The target was acetate CoA-transferase subunit alpha from Jeotgalibaca dankookensis.

Target sequence: MNKLITIEEAINTIEDGAVIMIGGFLGSDLPESLIDAIVKSGVKDLTLIANDTGFTNLGPGKMVAAKQFKKIIVSYIRTNQEAKRQIQAGELEVELLPQEELYQKLLQAGFGQNSNYYADVALLFANKVDRHGNMVAKYTNRNMNNLMALASQTTVVEALEVVEANEFESTIPQTPGIFVDYVVEKVHEGILEKV

Starting nanobody, numbered sequentially along the chain: EVQLVESGGGTVQPGGSLRLSCEVSGTSLRIYGMGWDRQAPGKQRELVATILESGYIYYADSVKGRFAISRDKDKNTVYLEMNNLKPEDTAVYYCDVISIDEGTFLWRESWGQGTQVTVSS

Predicted structure:
């Protein structure tokens, strides 16, 4: 089963008011090509579930700067002054949770036990992904990626490199493709996108 | 158990320069990021600068072009070069460290005791 689609196809179903999860940790492992496309789309009134809001011009911080969120559910905002400004101005609702509590709520949501933390779509990043959705990320034991995939209706992974099936250089995939609905390739200069 | 020791604070005239340093010890966790916050009297603590293990650097708008952050990975030490100092830069400067437990991917933020920087004529 080939799960590779275009970035435009992946974000096309994200409507105003959607609940989205964005993977990554501060400045690392961020699905930046998907985020850029969502910023360009102008979709708004989103709810974010993520580890953090990053920095103003990086990752979810780009969507905060574009005022695309009505609510964020995160464990860390200290690096994002625009998020703080929007919260203080009453423009953005925030739920701050300790990281361990966020993990537990995502786990509960994935087992149908807490719909308040179940998302319409998860947007993840991995270093190598095959066309079946099997993926290897730079960090082993990526609990957040697996929890987000479990707690979302649709999971999209942005691949730094799309590889042939099972070409992971003796590394066993950390996330099996059964948890991934779609794969997109990170935009690099000169790369043609195909569906 | 993590220890962060700041140094290099002091009193300078407007337009002067200082170099802060912070040495991190007492941890075997992966240090993901190092940085500096400051708190002026009667104000909230604010992020000044951060350098991540990837080399990504963030600066607050109020210090861009005047401050430079760097790290010595071998010594687990972060530096803040502060140039063209203004009275508004007067604050206690705190070193911060973000570390990661690679087994769980839980992160911790640790803070130093702070060092006073005073810019006055």
């Amino acid at each position: 089963m080939n799960k590779l689609i275009t970035i435009e196809e992946a974000i096309n179903t994200i409507e105003d008011g959607a609940v989205i999860m964005i993977g990554g940790f501060l400045g690392s492992d961020l699905p930046e090509s998907l985020i850029d496309a969502i910023v360009k789309s102008g979709v708004k009134d989103l709810t974010l579930i993520a580890n953090d809001t990053g920095f103003t011009n990086l990752g979810p911080g780009k969507m905060v700067a574009a005022k695309q969120f009505k609510k964020i559910i995160v464990s860390y905002i200290r690096t994002n002054q625009e998020a703080k400004r929007q919260i203080q101005a009453g423009e953005l609702e925030v739920e701050l949770l300790p990281q361990e509590e966020l993990y537990q709520k995502l786990l509960q949501a994935g087992f149908g036990q807490n719909s308040n933390y179940y998302a319409d779509v998860a947007l993840l990043f991995a270093n190598k992904v095959d066309r079946h959705g099997n993926m290897v990320a730079k960090y082993t034991n990526r609990n957040m990626n697996n929890l987000m995939a479990l707690a979302s209706q649709t999971t999209v992974v942005e691949a730094l490199e799309v590889v042939e099936a099972n070409e992971f250089e003796s590394t066993i995939p950390q996330t099996p493709g059964i948890f991934v609905d779609y794969v997109v390739e990170k935009v690099h200069e000169g790369i043609l996108e195909k569906v | 158990e993590v220890q962060l020791v700041e140094s290099g604070g002091g009193t300078v005239q407007p337009g002067g320069s200082l170099r802060l340093s912070c040495e991190v010890s007492g941890t075997s966790l992966r240090i993901y990021g190092m940085g500096w916050d400051r708190q002026a009297p009667g104000k909230q603590r604010e992020l000044v600068a951060t350098i991540l293990e990837s080399g990504y650097i963030y600066y607050a708008d109020s210090v861009k072009g005047r401050f430079a952050i760097s790290r010595d990975k071998d010594k687990n030490t972060v530096y803040l070069e502060m140039n063209n100092l203004k009275p508004e830069d007067t604050a206690v400067y705190y070193c911060d460290v973000i570390s990661i437990d690679e087994g769980t991917f839980l992160w911790r933020e640790s803070w130093g005791q702070g060092t006073q920087v005073t810019v006055s004529s």

All structures and outcomes here were computed, and none was measured in a laboratory.

## Candidate 1: Y32P and E53D

In the binder's CDR1, Tyr32 lay against target Phe25, Leu26 and Ser28, hydrogen bonding to Phe25's backbone and to Ser28. Glu53, in CDR2, only grazed target Tyr139. The Y32P/E53D variant was predicted to bind about as well as the starting design, which remained the working design. Pro32 merely brushed target Arg142, and Asp53 found no steady partner. The tyrosine's many contacts apparently contributed little overall.

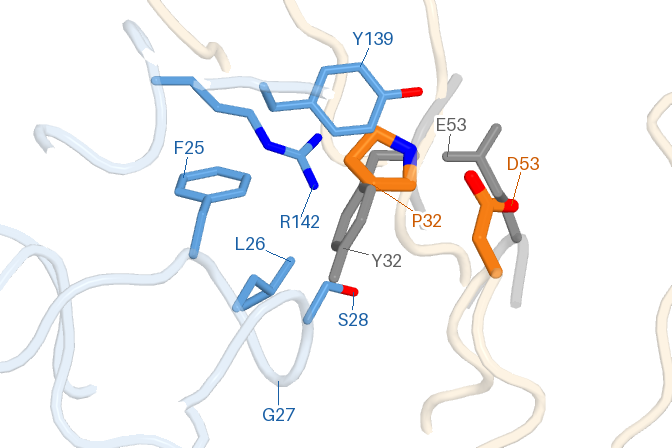
Y32P and E53D near target Phe25, Ser28, Tyr139 and Arg142, with old side chains gray, new ones orange and target residues blue. Each close-up shows one of several predicted models, with close polar atoms joined by dashes; the description keeps to bonds found in a majority of the models.

## Candidate 2: Y32V and Y58D

Binder Tyr32 was replaced again, along with CDR2's Tyr58, which rested on target Phe55. For predicted binding, the pair was beneficial, and it became the working design. Val32 kept contact with Phe25, and Asp58 with Phe55. Elsewhere in the binder, Glu53 gained a hydrogen bond to target Ser28, Ile98 reached Phe25, and Glu102 reached Tyr139. Smaller side chains may have let the loops settle closer, though neither replacement could be credited alone.

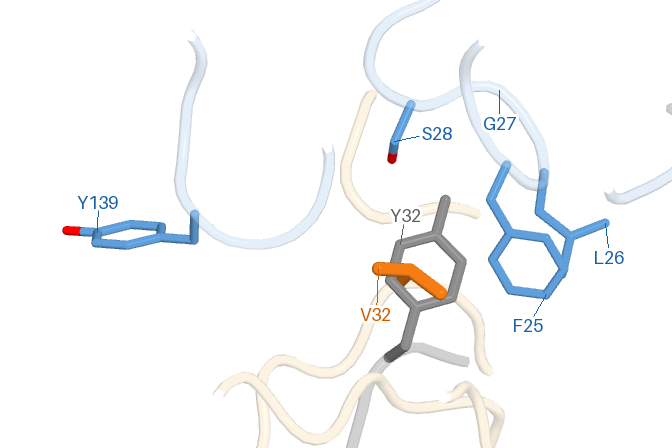
Y32V beside target Phe25, Leu26 and Ser28.

## Candidate 3: E102D and W107Y

In CDR3, Glu102 leaned on target Tyr139. Trp107 sat among target Phe25, Ser75, Tyr76 and Gln99, hydrogen bonding to Ser75 and Gln99. As far as modelled binding went, these replacements were neutral and were not kept. Asp102 still met Tyr139, while Tyr107 occupied much the same site and preserved the backbone hydrogen bond to Gln99. Another aromatic ring with a hydrogen bond donor seemed an adequate substitute.

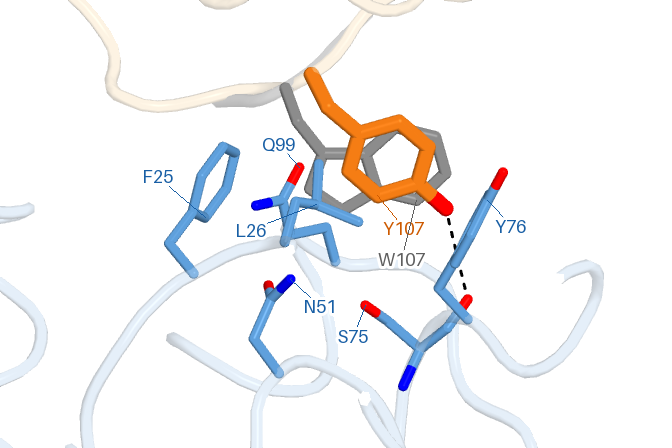
W107Y among target Phe25, Ser75, Tyr76 and Gln99.

## Candidate 4: E102L and L106S

Binder Glu102 adjoined target Tyr139, and Leu106, also in CDR3, nestled against target Gln99, Glu100 and Tyr103. Incorporating E102L and L106S was predicted to reduce affinity sharply. Leu102 retained Tyr139, but Ser106 hardly reached Gln99, and binder Ile98 left Phe25. Serine was probably too small and polar to cover the surface that leucine had buried, although its effect was not isolated.

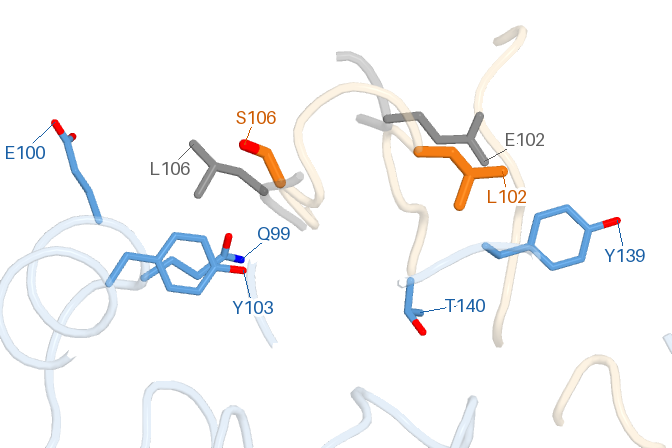
E102L and L106S with target Gln99, Glu100, Tyr103 and Tyr139.

## Candidate 5: Y56L and D96L

CDR2's Tyr56 covered target Phe55 and Leu58, while CDR3's Asp96 formed a salt bridge with target Arg78. The Y56L/D96L variant showed greatly reduced binding in the prediction. Both leucines touched the same partners, but the salt bridge was gone, as were the binder's Glu53 and Ile98 contacts with Ser28 and Phe25. Leaving the arginine without that countercharge, removing a broad ring, or both could have been responsible.

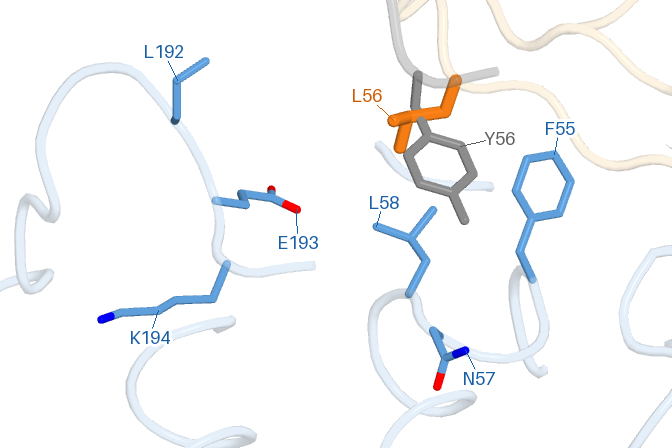
Y56L next to target Phe55 and Leu58.

## Candidate 6: S54T

Binder Ser54, in CDR2, had no steady target contact. The S54T variant was computed to bind much like the working design and was set aside. Thr54 just skimmed target Gly27 and Ser28, so its extra methyl group presumably buried too little to matter.

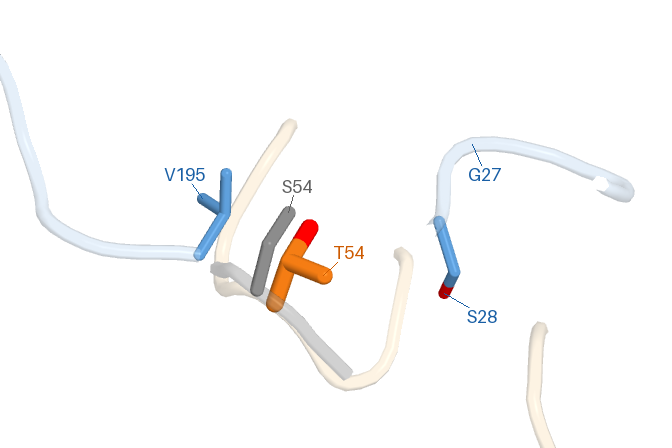
S54T near target Gly27 and Ser28.

## Candidate 7: D58N

Binder Asp58 lay against target Phe55. For expected binding, D58N was neutral, and aspartate stayed. Asn58 held the same contact, though framework Leu47 lost touch with target Thr79. Because the two side chains have similar shapes, the result suggested that negative charge was unnecessary here.

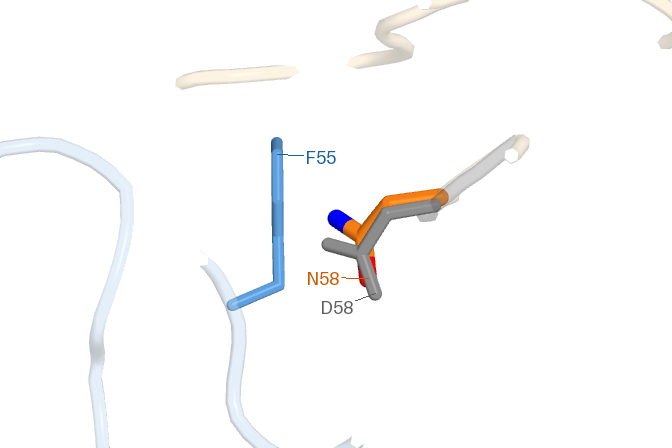
D58N beside target Phe55.

## Candidate 8: F105H

CDR3's Phe105 rested on target Thr140 and Asn143. As far as predicted binding went, F105H was neutral and was not adopted. His105 met target Arg142 instead, and binder Glu102 slipped off Tyr139. The phenyl ring's particular contacts appeared dispensable.

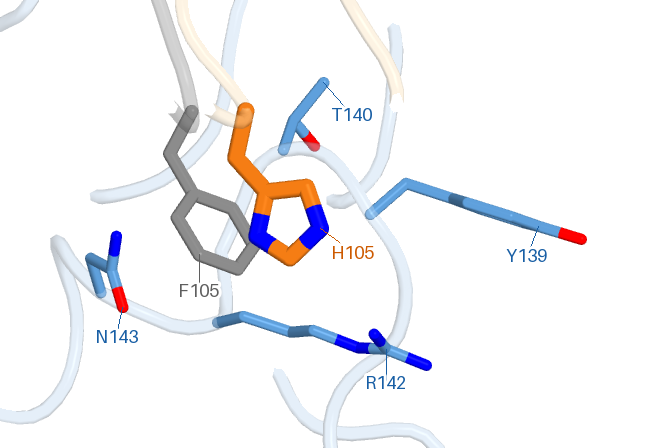
F105H with target Thr140, Arg142 and Asn143.

## Candidate 9: W107P

Binder Trp107 filled the site lined by target Phe25, Ser75, Tyr76 and Gln99, hydrogen bonding through both side chain and backbone. Incorporating W107P was expected to reduce affinity severely. Pro107 touched only target Leu26, and binder Glu53 and Ile98 lost their contacts with Ser28 and Phe25. Proline has neither an aromatic ring nor a backbone NH, and it restricts loop shape, which plausibly explained why it fell short where tyrosine had sufficed.

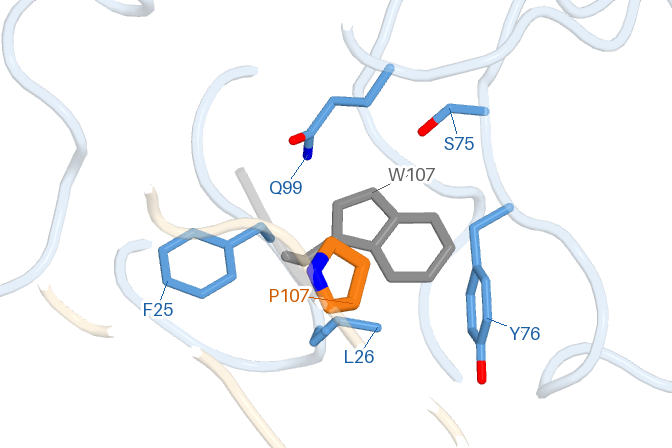
W107P among target Phe25, Leu26, Tyr76 and Gln99.

## Candidate 10: I57N and L106E

Binder Ile57, in CDR2, had no consistent partner, whereas Leu106 contacted target Gln99, Glu100 and Tyr103. The I57N/L106E variant showed reduced binding in the model. The new asparagine also made no steady contact, and Glu106 scarcely touched Gln99. Lost hydrophobic packing at position 106 was the likelier cause, perhaps compounded by repulsion from target Glu100.

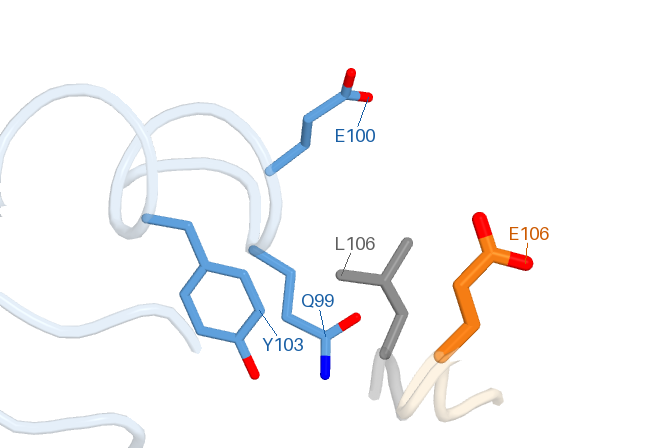
L106E facing target Gln99, Glu100 and Tyr103.

## Candidate 11: I57V

Binder Ile57, which did not steadily engage the target, was this time replaced alone. The I57V variant was predicted to be no different from the working design in binding and was not retained. Val57 likewise had no stable partner, consistent with a position contributing little to recognition.

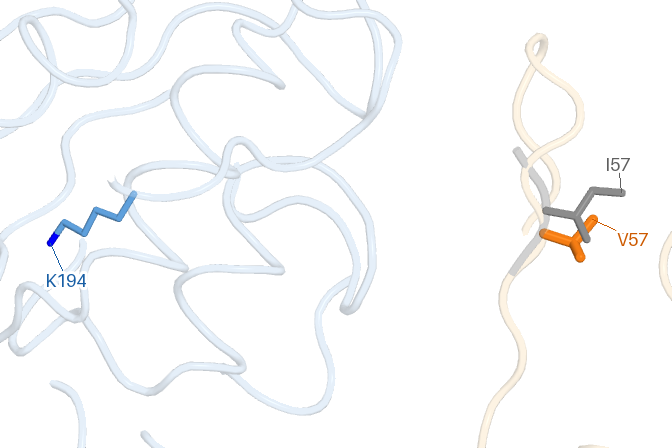
I57V with target Lys194.

## Candidate 12: I98L

CDR3's Ile98 lay against target Phe25, Leu26 and Tyr76. For computed binding, I98L was neutral, so isoleucine remained. Leu98 kept only Tyr76, and binder Trp107 lost Phe25. However, binder Val32 reached Leu26, and binder Tyr56 and Asp58 hydrogen bonded to target Asn57's backbone and Thr56, respectively. These gains may have offset the losses.

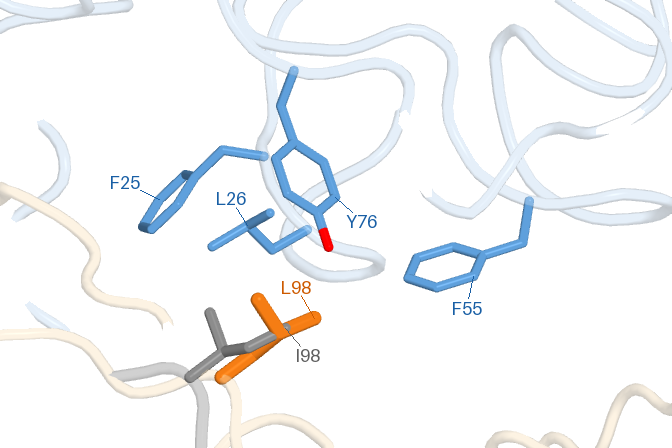
I98L among target Phe25, Leu26 and Tyr76.

## Candidate 13: E102R

Binder Glu102 leaned on target Tyr139. As far as expected binding went, E102R was neutral and was not carried forward. Arg102 made only glancing contact with the tyrosine. Tolerance of a charge reversal implied that this position supplied no important electrostatic attraction.

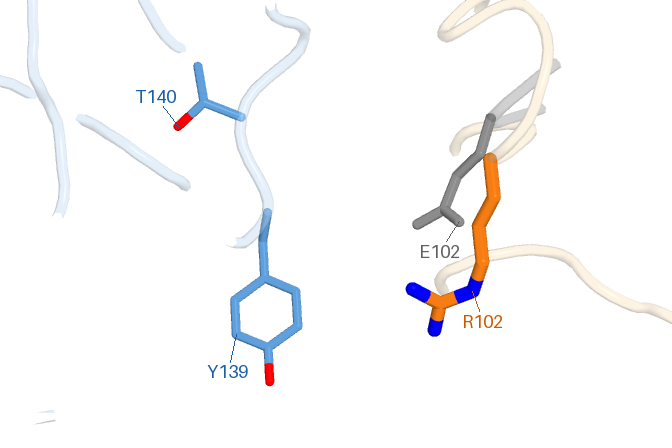
E102R near target Tyr139 and Thr140.

## Candidate 14: F105I and L106V

Binder Phe105 contacted target Thr140 and Asn143, and neighboring Leu106 contacted Gln99, Glu100 and Tyr103. Incorporating F105I and L106V was predicted to reduce affinity. Ile105 kept both partners and added a backbone hydrogen bond to Gln99, but Val106 barely reached Gln99, and binder Ile98 and Trp107 both left Phe25. If position 106 was responsible, hydrophobicity alone was insufficient and leucine's length mattered too.

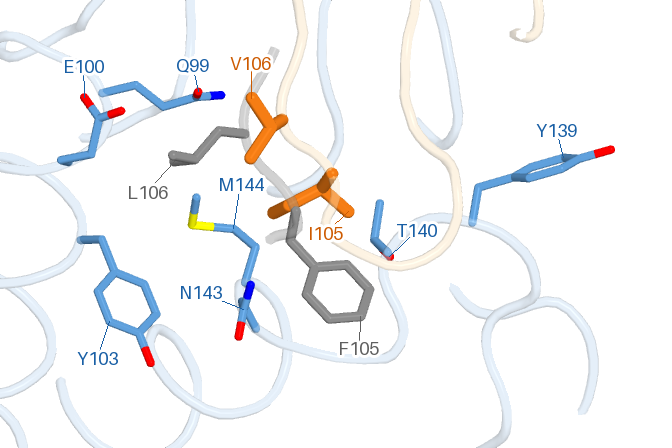
F105I and L106V with target Gln99, Tyr103, Thr140 and Asn143.

## Candidate 15: Y56G and L106H

Binder Tyr56 covered target Phe55 and Leu58, while Leu106 sat against Gln99, Glu100 and Tyr103. The Y56G/L106H variant showed a large drop in predicted binding. Gly56 only brushed Phe55, and His106 hydrogen bonded to Gln99 without reproducing leucine's packing. The new polar contact probably could not repay the loss of packing at two separate patches, whose individual costs remained unknown.

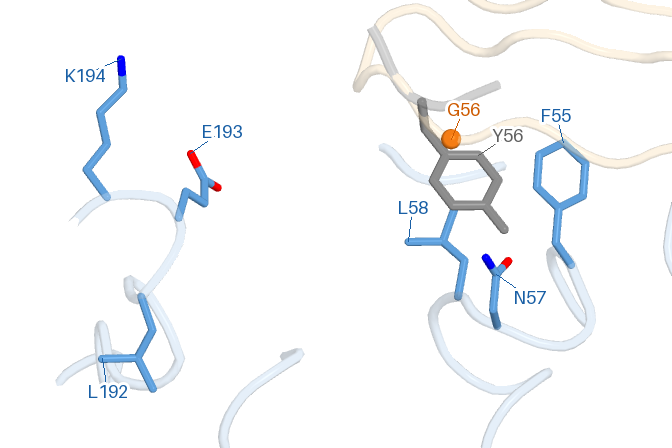
Y56G beside target Phe55 and Leu58.

## Candidate 16: F105G

The binder's Phe105 ring lay on target Thr140 and Asn143. The F105G variant was predicted to be a stronger binder than the working design and took its place. Gly105 formed a backbone hydrogen bond to target Tyr103, and binder Thr104 gained one to Asn143. Glycine's small size and conformational freedom likely let the main chain approach the target in a way that phenylalanine, histidine and isoleucine had not.

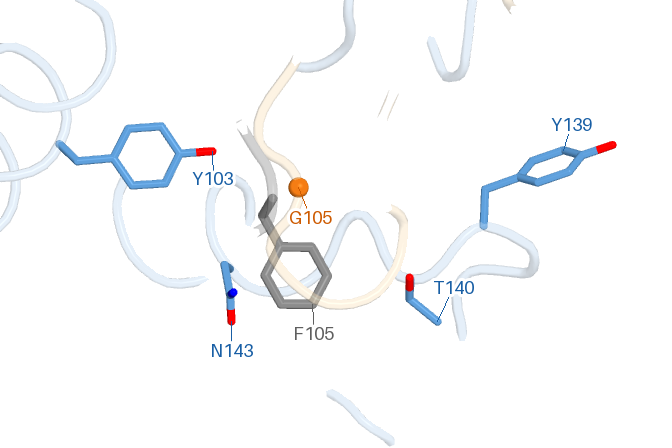
F105G with target Tyr103, Thr140 and Asn143.

## What the target favored

The best design carried Y32V, Y58D and F105G, and was predicted to bind far better than the starting nanobody, with a confidently modelled interface.

Final sequence: EVQLVESGGGTVQPGGSLRLSCEVSGTSLRIVGMGWDRQAPGKQRELVATILESGYIDYADSVKGRFAISRDKDKNTVYLEMNNLKPEDTAVYYCDVISIDEGTGLWRESWGQGTQVTVSS

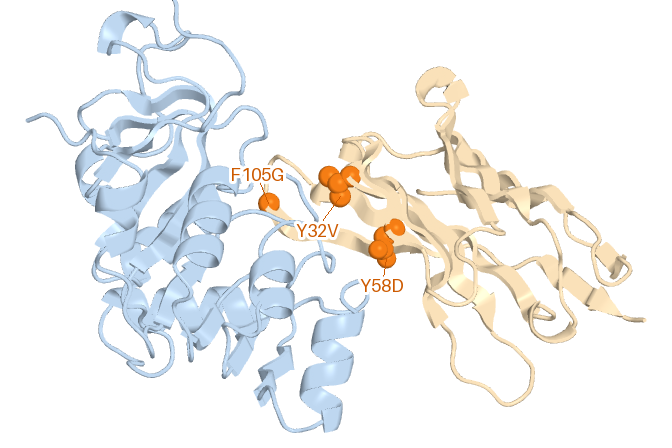
The final complex, with the target pale blue, the binder pale orange and side chains differing from the start as orange spheres.

The predictions favored an aromatic residue at binder position 107, tryptophan or tyrosine, against target Phe25, Tyr76 and Gln99, with aliphatic residues at 32, 98 and 100 around that hydrophobic patch. They also favored Leu106 against target Gln99 and Tyr103, Tyr56 over target Phe55 and Leu58, and Asp96 opposite target Arg78, although these three were only ever replaced alongside other residues. In the final model, binder Asp37 and Glu109 also paired with Arg78, and Arg30 with target Asp29, but none was varied.

Less bulk was preferred elsewhere: glycine at binder position 105, and valine at 32 together with aspartate at 58, where asparagine served about equally well. Positions 54 and 57 accepted conservative replacements, and 102 accepted either charge. The predictions argued against proline at 107, shorter or polar residues at 106, and stripping away the ring at 56 or the charge at 96.